Editing a nanobody against FAM136A

The target was protein FAM136A from Pectinidae, possibly a single domain of it: MEAAQARVQNAVTARSEELEKGQIRSVEAEMYKCNLKCVENQSYSVEDKDHCLERCSSRMMQIQKYVQSEMEAYQNRLQRCAMDCQDKARDKMPASPKDGVVDKIRGELEKCMINCADSHVELVGPMFKRMGKSIASNKYS

The starting nanobody, numbered sequentially rather than by an antibody scheme, was: QVQLVESGGGLVQAGGSLRLSCAASGFIDDPLVMAWYRQAPGKEREWVAAIAVAFGGTKYADSVKGRFTISRDNAKNTVYLQMNSLKPEDTAVYYCYVLGEGHYWGQGTQVTVSA

Every structure and every statement about binding here came from a computed prediction, not a measurement.

Variant 1. The edit E101R reversed the charge of a CDR3 glutamate that only grazed target D103 and R106. Predicted binding seemed stronger than for the starting design, and this variant became the reference, the design on which further edits were made. The new arginine lay near the like-charged target R106, but binder D30 now packed against R106 and formed a salt bridge and a backbone hydrogen bond with it. The benefit may therefore have been indirect, arising from a shift in the loops.

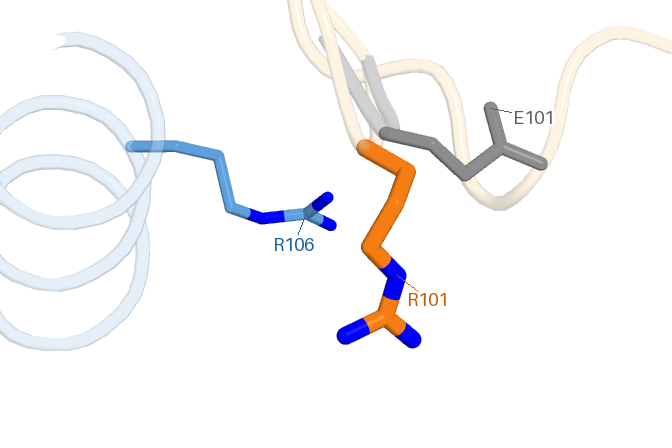
The E101R edit is shown with the old side chain in gray, the new one in orange and target R106 in blue. Throughout, dashed lines are the polar contacts of just the one model drawn; the text counts only contacts that most of the models share.

Variant 2. G57L put a leucine in place of a CDR2 glycine that lightly touched target Q79 and M83. The predicted effect on binding was strongly negative, and the edit was dropped. No reliable pose emerged, so new contacts could not be read. The position may have lacked room for a side chain, or needed a backbone shape that glycine adopts most easily.

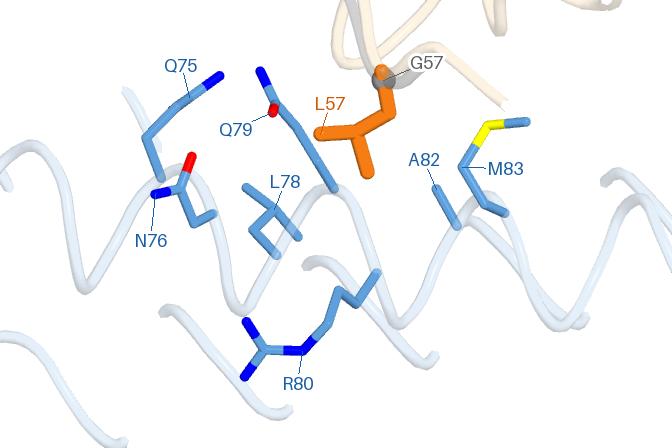
G57L is laid onto the reference pose, among target residues including Q79, A82 and M83.

Variant 3. The binder was altered by L32V in CDR1 and A50N in CDR2. The leucine had rested against target M1, R106, L109 and E110, while the alanine skimmed target M83 and Q86. The modelled grip was greatly loosened, and neither edit was kept. The binder could not be placed with confidence. Valine may have been too short or asparagine too polar, but their effects could not be separated.

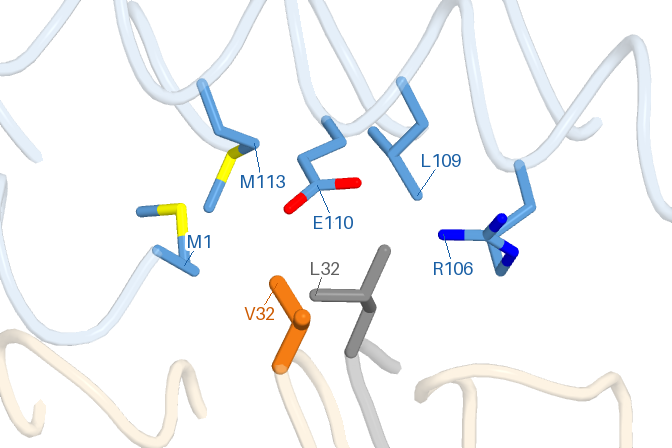
L32V is shown with target M1, R106, L109, E110 and M113.

Variant 4. G56S in CDR2 was paired with Y97L in CDR3. The glycine had made only marginal contact with target Q79, as had the tyrosine with target M93. Computed binding seemed far weaker than for the reference, which stayed in place. There was no dependable pose, and such faint original contacts did not explain so large a loss.

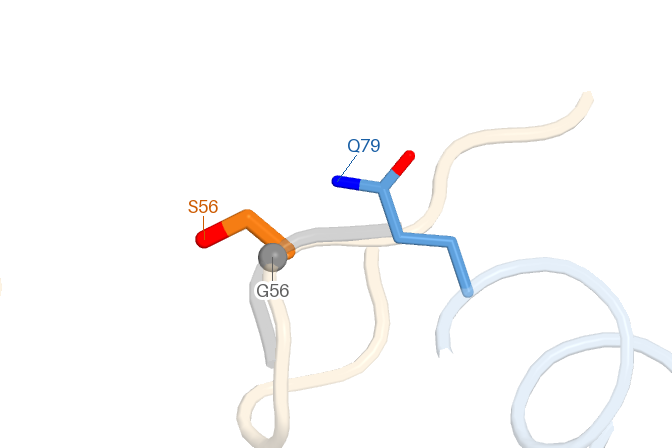
G56S is shown beside target Q79.

Variant 5. I51L changed a CDR2 residue at the edge of target Q86, and L99A shortened a CDR3 residue that brushed target M93, V102 and L109. The predicted effect was sharply negative, and both edits were discarded. No convincing complex formed in the model. Alanine may have left a gap beside those hydrophobic target residues, or the different branching at binder position 51 may have disturbed CDR2.

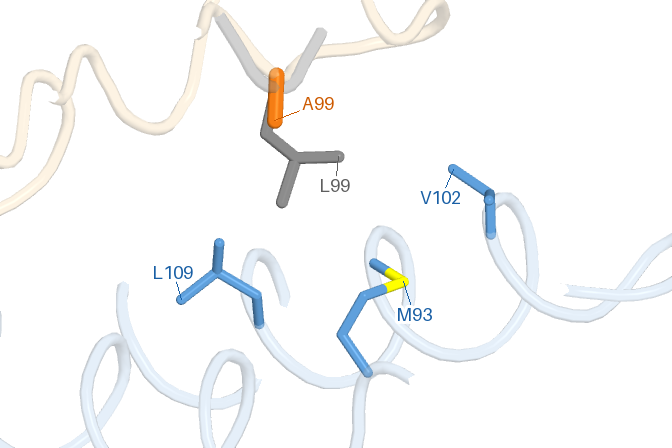
L99A is laid onto the reference pose, near target M93, V102 and L109.

Variant 6. The binder received V33S in CDR1 and both A54P and F55W in CDR2. The valine had packed against target Q86 and the alanine against target Q5. The phenylalanine had contacted target M1, Q5, L78 and A117, with backbone hydrogen bonds to Q75 and Q79. The predicted grip was tightened, and all three edits entered the reference. Binder S33 added a hydrogen bond to target Q86, and binder P54 settled against target M1 and M113. The tryptophan kept the old packing and reached target A82 and C116, though the bond to Q75 was lost. Elsewhere, binder L32 met target M113, binder A52 met target A82, and binder K59 came near the like-charged target R90. A hydroxyl suits a glutamine partner and a proline ring suits methionines, so either could have helped, but no edit was isolated.

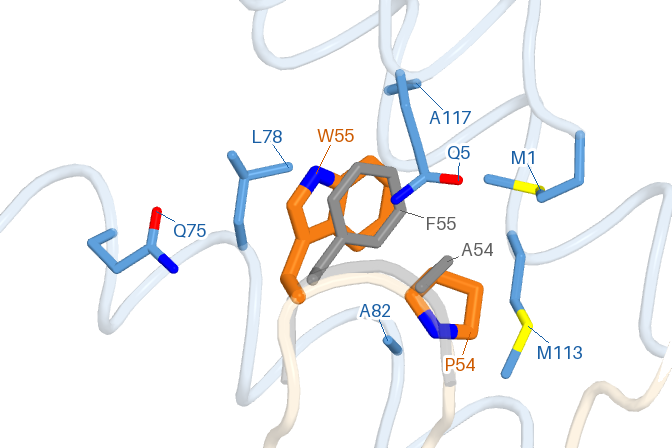
F55W and A54P are shown with target residues including M1, Q5, L78, A82 and M113.

Variant 7. L32Y placed an aromatic ring in CDR1, where leucine had nestled among target M1, R106, L109, E110 and M113. Predicted binding strength fell far below that of the reference, so leucine stayed. The model gave no trustworthy pose. Tyrosine was probably too large and rigid for the space that leucine filled.

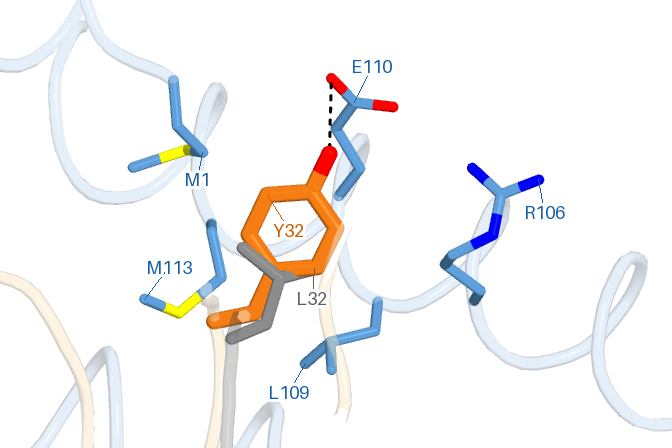
L32Y is shown among target M1, R106, L109, E110 and M113.

Variant 8. I51P and A52V in CDR2 were combined with L99I in CDR3. Binder I51 had scarcely reached target Q86, whereas binder A52 lay against target A82 and binder L99 against target M93. The computed effect on binding was strongly negative, and none was retained. The binder's placement was uncertain. Proline might have disrupted the strand leading into CDR2, or either beta-branched replacement might have crowded its neighbours.

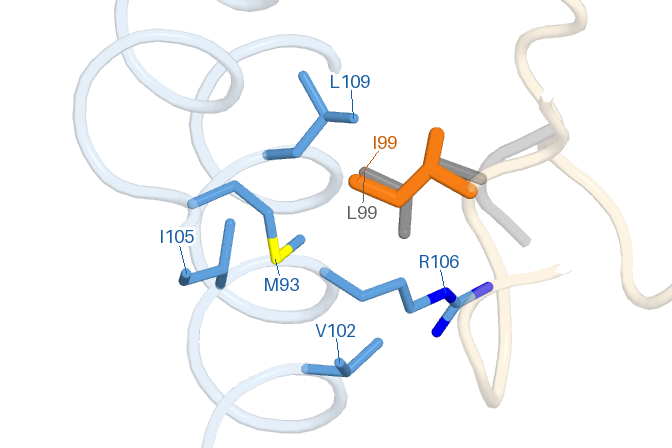
L99I is laid onto the reference pose, with target M93, V102, I105, R106 and L109.

Variant 9. The binder was altered by S33W, replacing the CDR1 serine that touched and hydrogen-bonded to target Q86. Its expected grip was thereby much loosened, and serine was kept. No well-defined pose was found. Both valine and serine had been accommodated here, which suggested that the bulk of tryptophan mattered more than the loss of the hydroxyl.

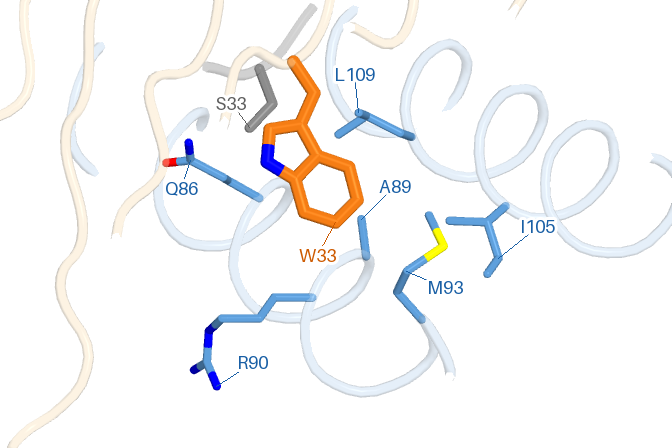
S33W is shown with target residues including Q86, R90, M93 and L109.

Variant 10. W55F restored the original CDR2 phenylalanine. The tryptophan had contacted target M1, Q5, L78, A82, C116 and A117, with a backbone hydrogen bond to Q79. Predicted binding seemed about level with the reference, which kept its tryptophan. The smaller ring gave up target A82 and C116, but the backbone bond to target Q75 returned, and binder P54 gained one to target Q5. Either aromatic residue apparently served, so the gain in variant 6 probably owed more to V33S, A54P or both.

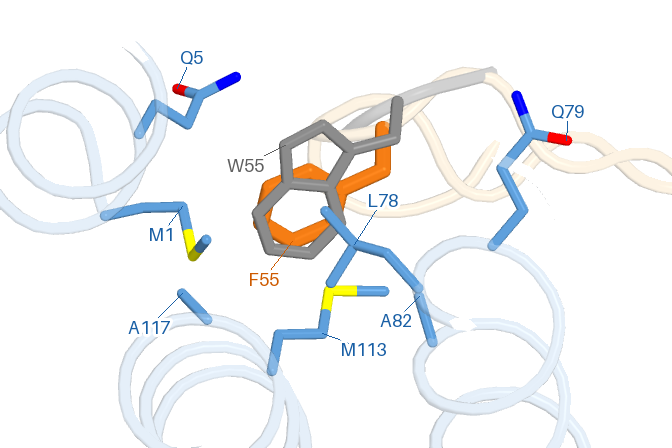
W55F is shown with target residues including M1, Q5, L78, A82 and A117.

Variant 11. W55F was combined with G57P in the same loop. The tryptophan had occupied the patch around target M1, L78 and A117, and the glycine had grazed target Q79 and M83. The modelled effect was heavily negative, and the pair was set aside. No reliable contacts could be assigned. Since W55F alone had been neutral, proline was the likely cause, perhaps because its ring restricted a backbone that needed glycine's freedom.

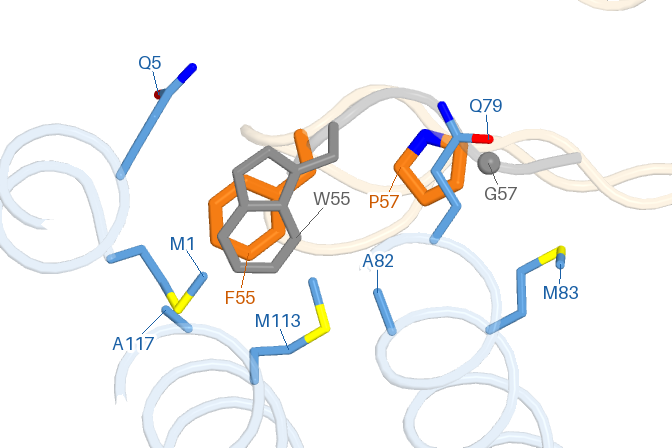
W55F and G57P are shown with target residues including M1, Q79, M83 and A117.

Variant 12. G102S gave the binder a small polar side chain in CDR3, where glycine had been just within reach of target V102 and D103. The predicted grip stayed much as it was, and the edit was not adopted. Serine made only glancing contact with target V102, while binder W55 gained a backbone hydrogen bond to target Q75. This position seemed peripheral enough to accept a small addition without profiting from it.

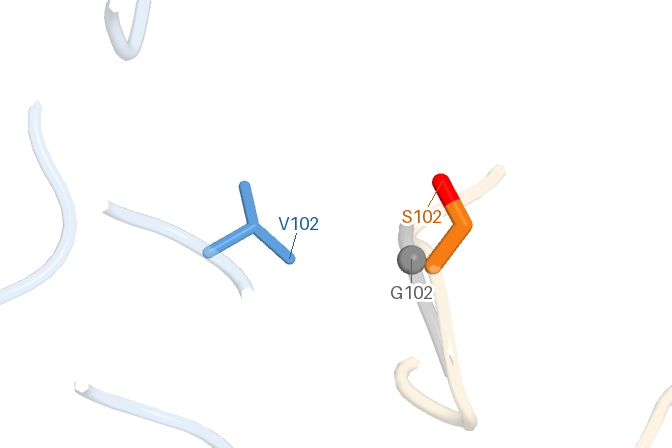
G102S is shown beside target V102.

Variant 13. G57T introduced threonine at the CDR2 glycine bordering target Q79 and M83. Computed binding was far weaker than for the reference, and glycine remained. The pose was unresolved. Leucine, proline and threonine differ widely in chemistry, so their shared outcome pointed to a need for glycine's small size or backbone flexibility.

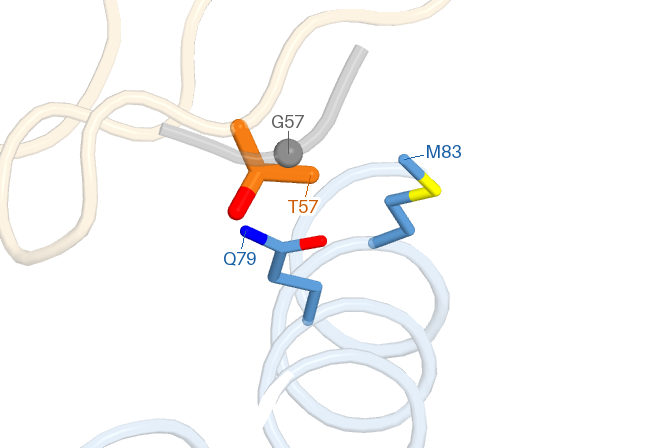
G57T is shown with target Q79 and M83.

Variant 14. L32Q exchanged the CDR1 leucine, which contacted target M1, R106, L109, E110 and M113, for a polar residue of similar size. The predicted effect was strongly negative, leaving the reference unchanged. No credible pose resulted. An amide was probably a poor partner for the target's leucine and methionines, suggesting that this position needed hydrophobic character as well as suitable size.

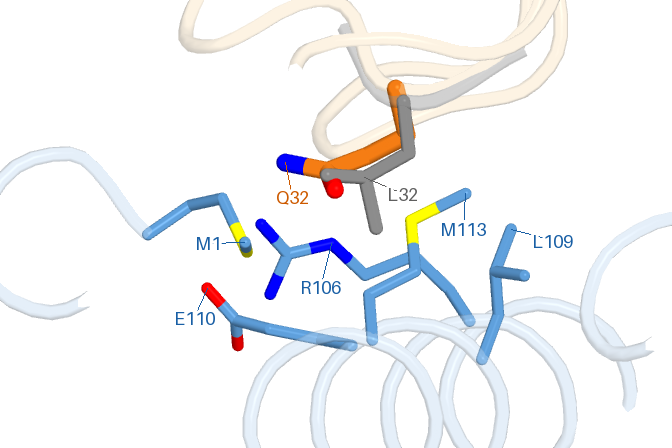
L32Q is laid onto the reference pose, with target M1, R106, L109, E110 and M113.

Variant 15. The binder was altered in each CDR by L32D, G57R and R101Q. The leucine had filled the patch around target L109 and M113, the glycine had skimmed target Q79 and M83, and the arginine had sat near target R106. The modelled grip was greatly loosened, and all three were dropped. The complex could not be modelled reliably. Earlier losses made binder positions 32 and 57 the likely sources, and nothing could be concluded about R101Q itself.

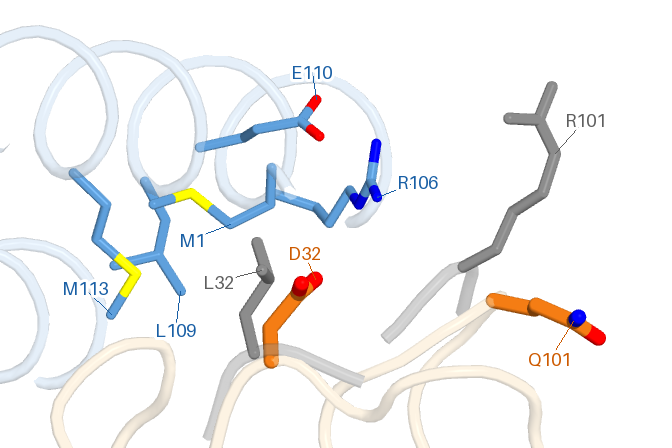
L32D and R101Q are laid onto the reference pose, near target residues including R106, L109 and E110.

Variant 16. A50T and G56N enlarged two CDR2 residues. The alanine had lightly touched target Q86 and R90, and the glycine target Q79. Predicted binding seemed stronger than for the reference, and both edits were carried forward. Binder T50 packed against target M83, while binder N56 still only brushed target Q79. Target Q86 gained a backbone hydrogen bond with binder L32 and packing from binder A52. In exchange, packing was lost between binder S33, A52 and W55 and target Q86, A82 and C116, respectively. Threonine's methyl group plausibly suited the methionine, although neither edit was tested alone.

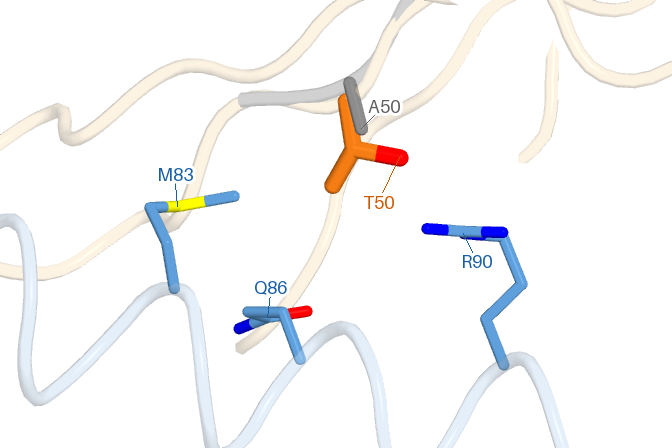
A50T is shown with target M83, Q86 and R90.

Variant 17. T50S and N56I changed the same CDR2 pair, where threonine had leaned on target M83 and asparagine had grazed target Q79. The predicted effect on binding was sharply negative, and neither was kept. There was no secure pose to inspect. Serine lacked the methyl group that may have supported the methionine contact, and isoleucine may have resisted a turn that glycine and asparagine adopt readily.

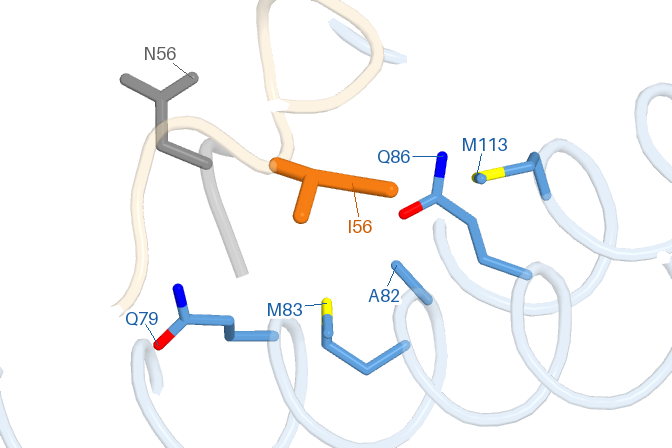
N56I is shown with target Q79, A82, M83, Q86 and M113.

The best design overall was variant 16, which carried V33S, A50T, A54P, F55W, G56N and E101R. It had a confidently modelled interface and was predicted to bind far better than the starting nanobody.

Its sequence was: QVQLVESGGGLVQAGGSLRLSCAASGFIDDPLSMAWYRQAPGKEREWVATIAVPWNGTKYADSVKGRFTISRDNAKNTVYLQMNSLKPEDTAVYYCYVLGRGHYWGQGTQVTVSA

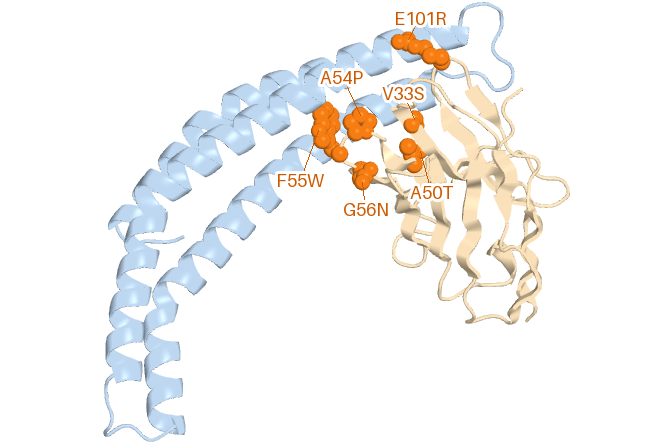
The whole final complex is shown with the target in pale blue, the binder in pale orange and the side chains that differ from the start as orange spheres.

The predictions favored a binder that laid closely fitting hydrophobic side chains against this largely helical site. Binder position 32 did best with leucine, facing target M1, R106, L109 and E110. Binder position 55 accepted either tryptophan or phenylalanine against target M1, Q5, L78 and A117. The best design also set binder P54 against target M1 and M113, and binder T50 against target M83, though both arrived alongside other edits.

Around that core, the favored design engaged target Q86 through small binder residues, S33 and A52, and a backbone bond from binder L32. Salt bridges joined binder D30 to target R106 and binder K59 to target D87, and binder G100 made a backbone hydrogen bond to target R106. Arginine was preferred to glutamate at binder position 101 despite the nearby positive charge. Binder W47 packed against target R90, and binder H103 against target P97 and V102, but neither was varied.

The predictions argued most clearly against replacing binder G57, putting tyrosine or glutamine at position 32, or putting a side chain as bulky as tryptophan at position 33. Edits at binder positions 51, 52, 97 and 99 also accompanied large predicted losses, as did asparagine or serine at 50 and serine or isoleucine at 56, but these appeared only in combinations, so their individual costs remained unknown.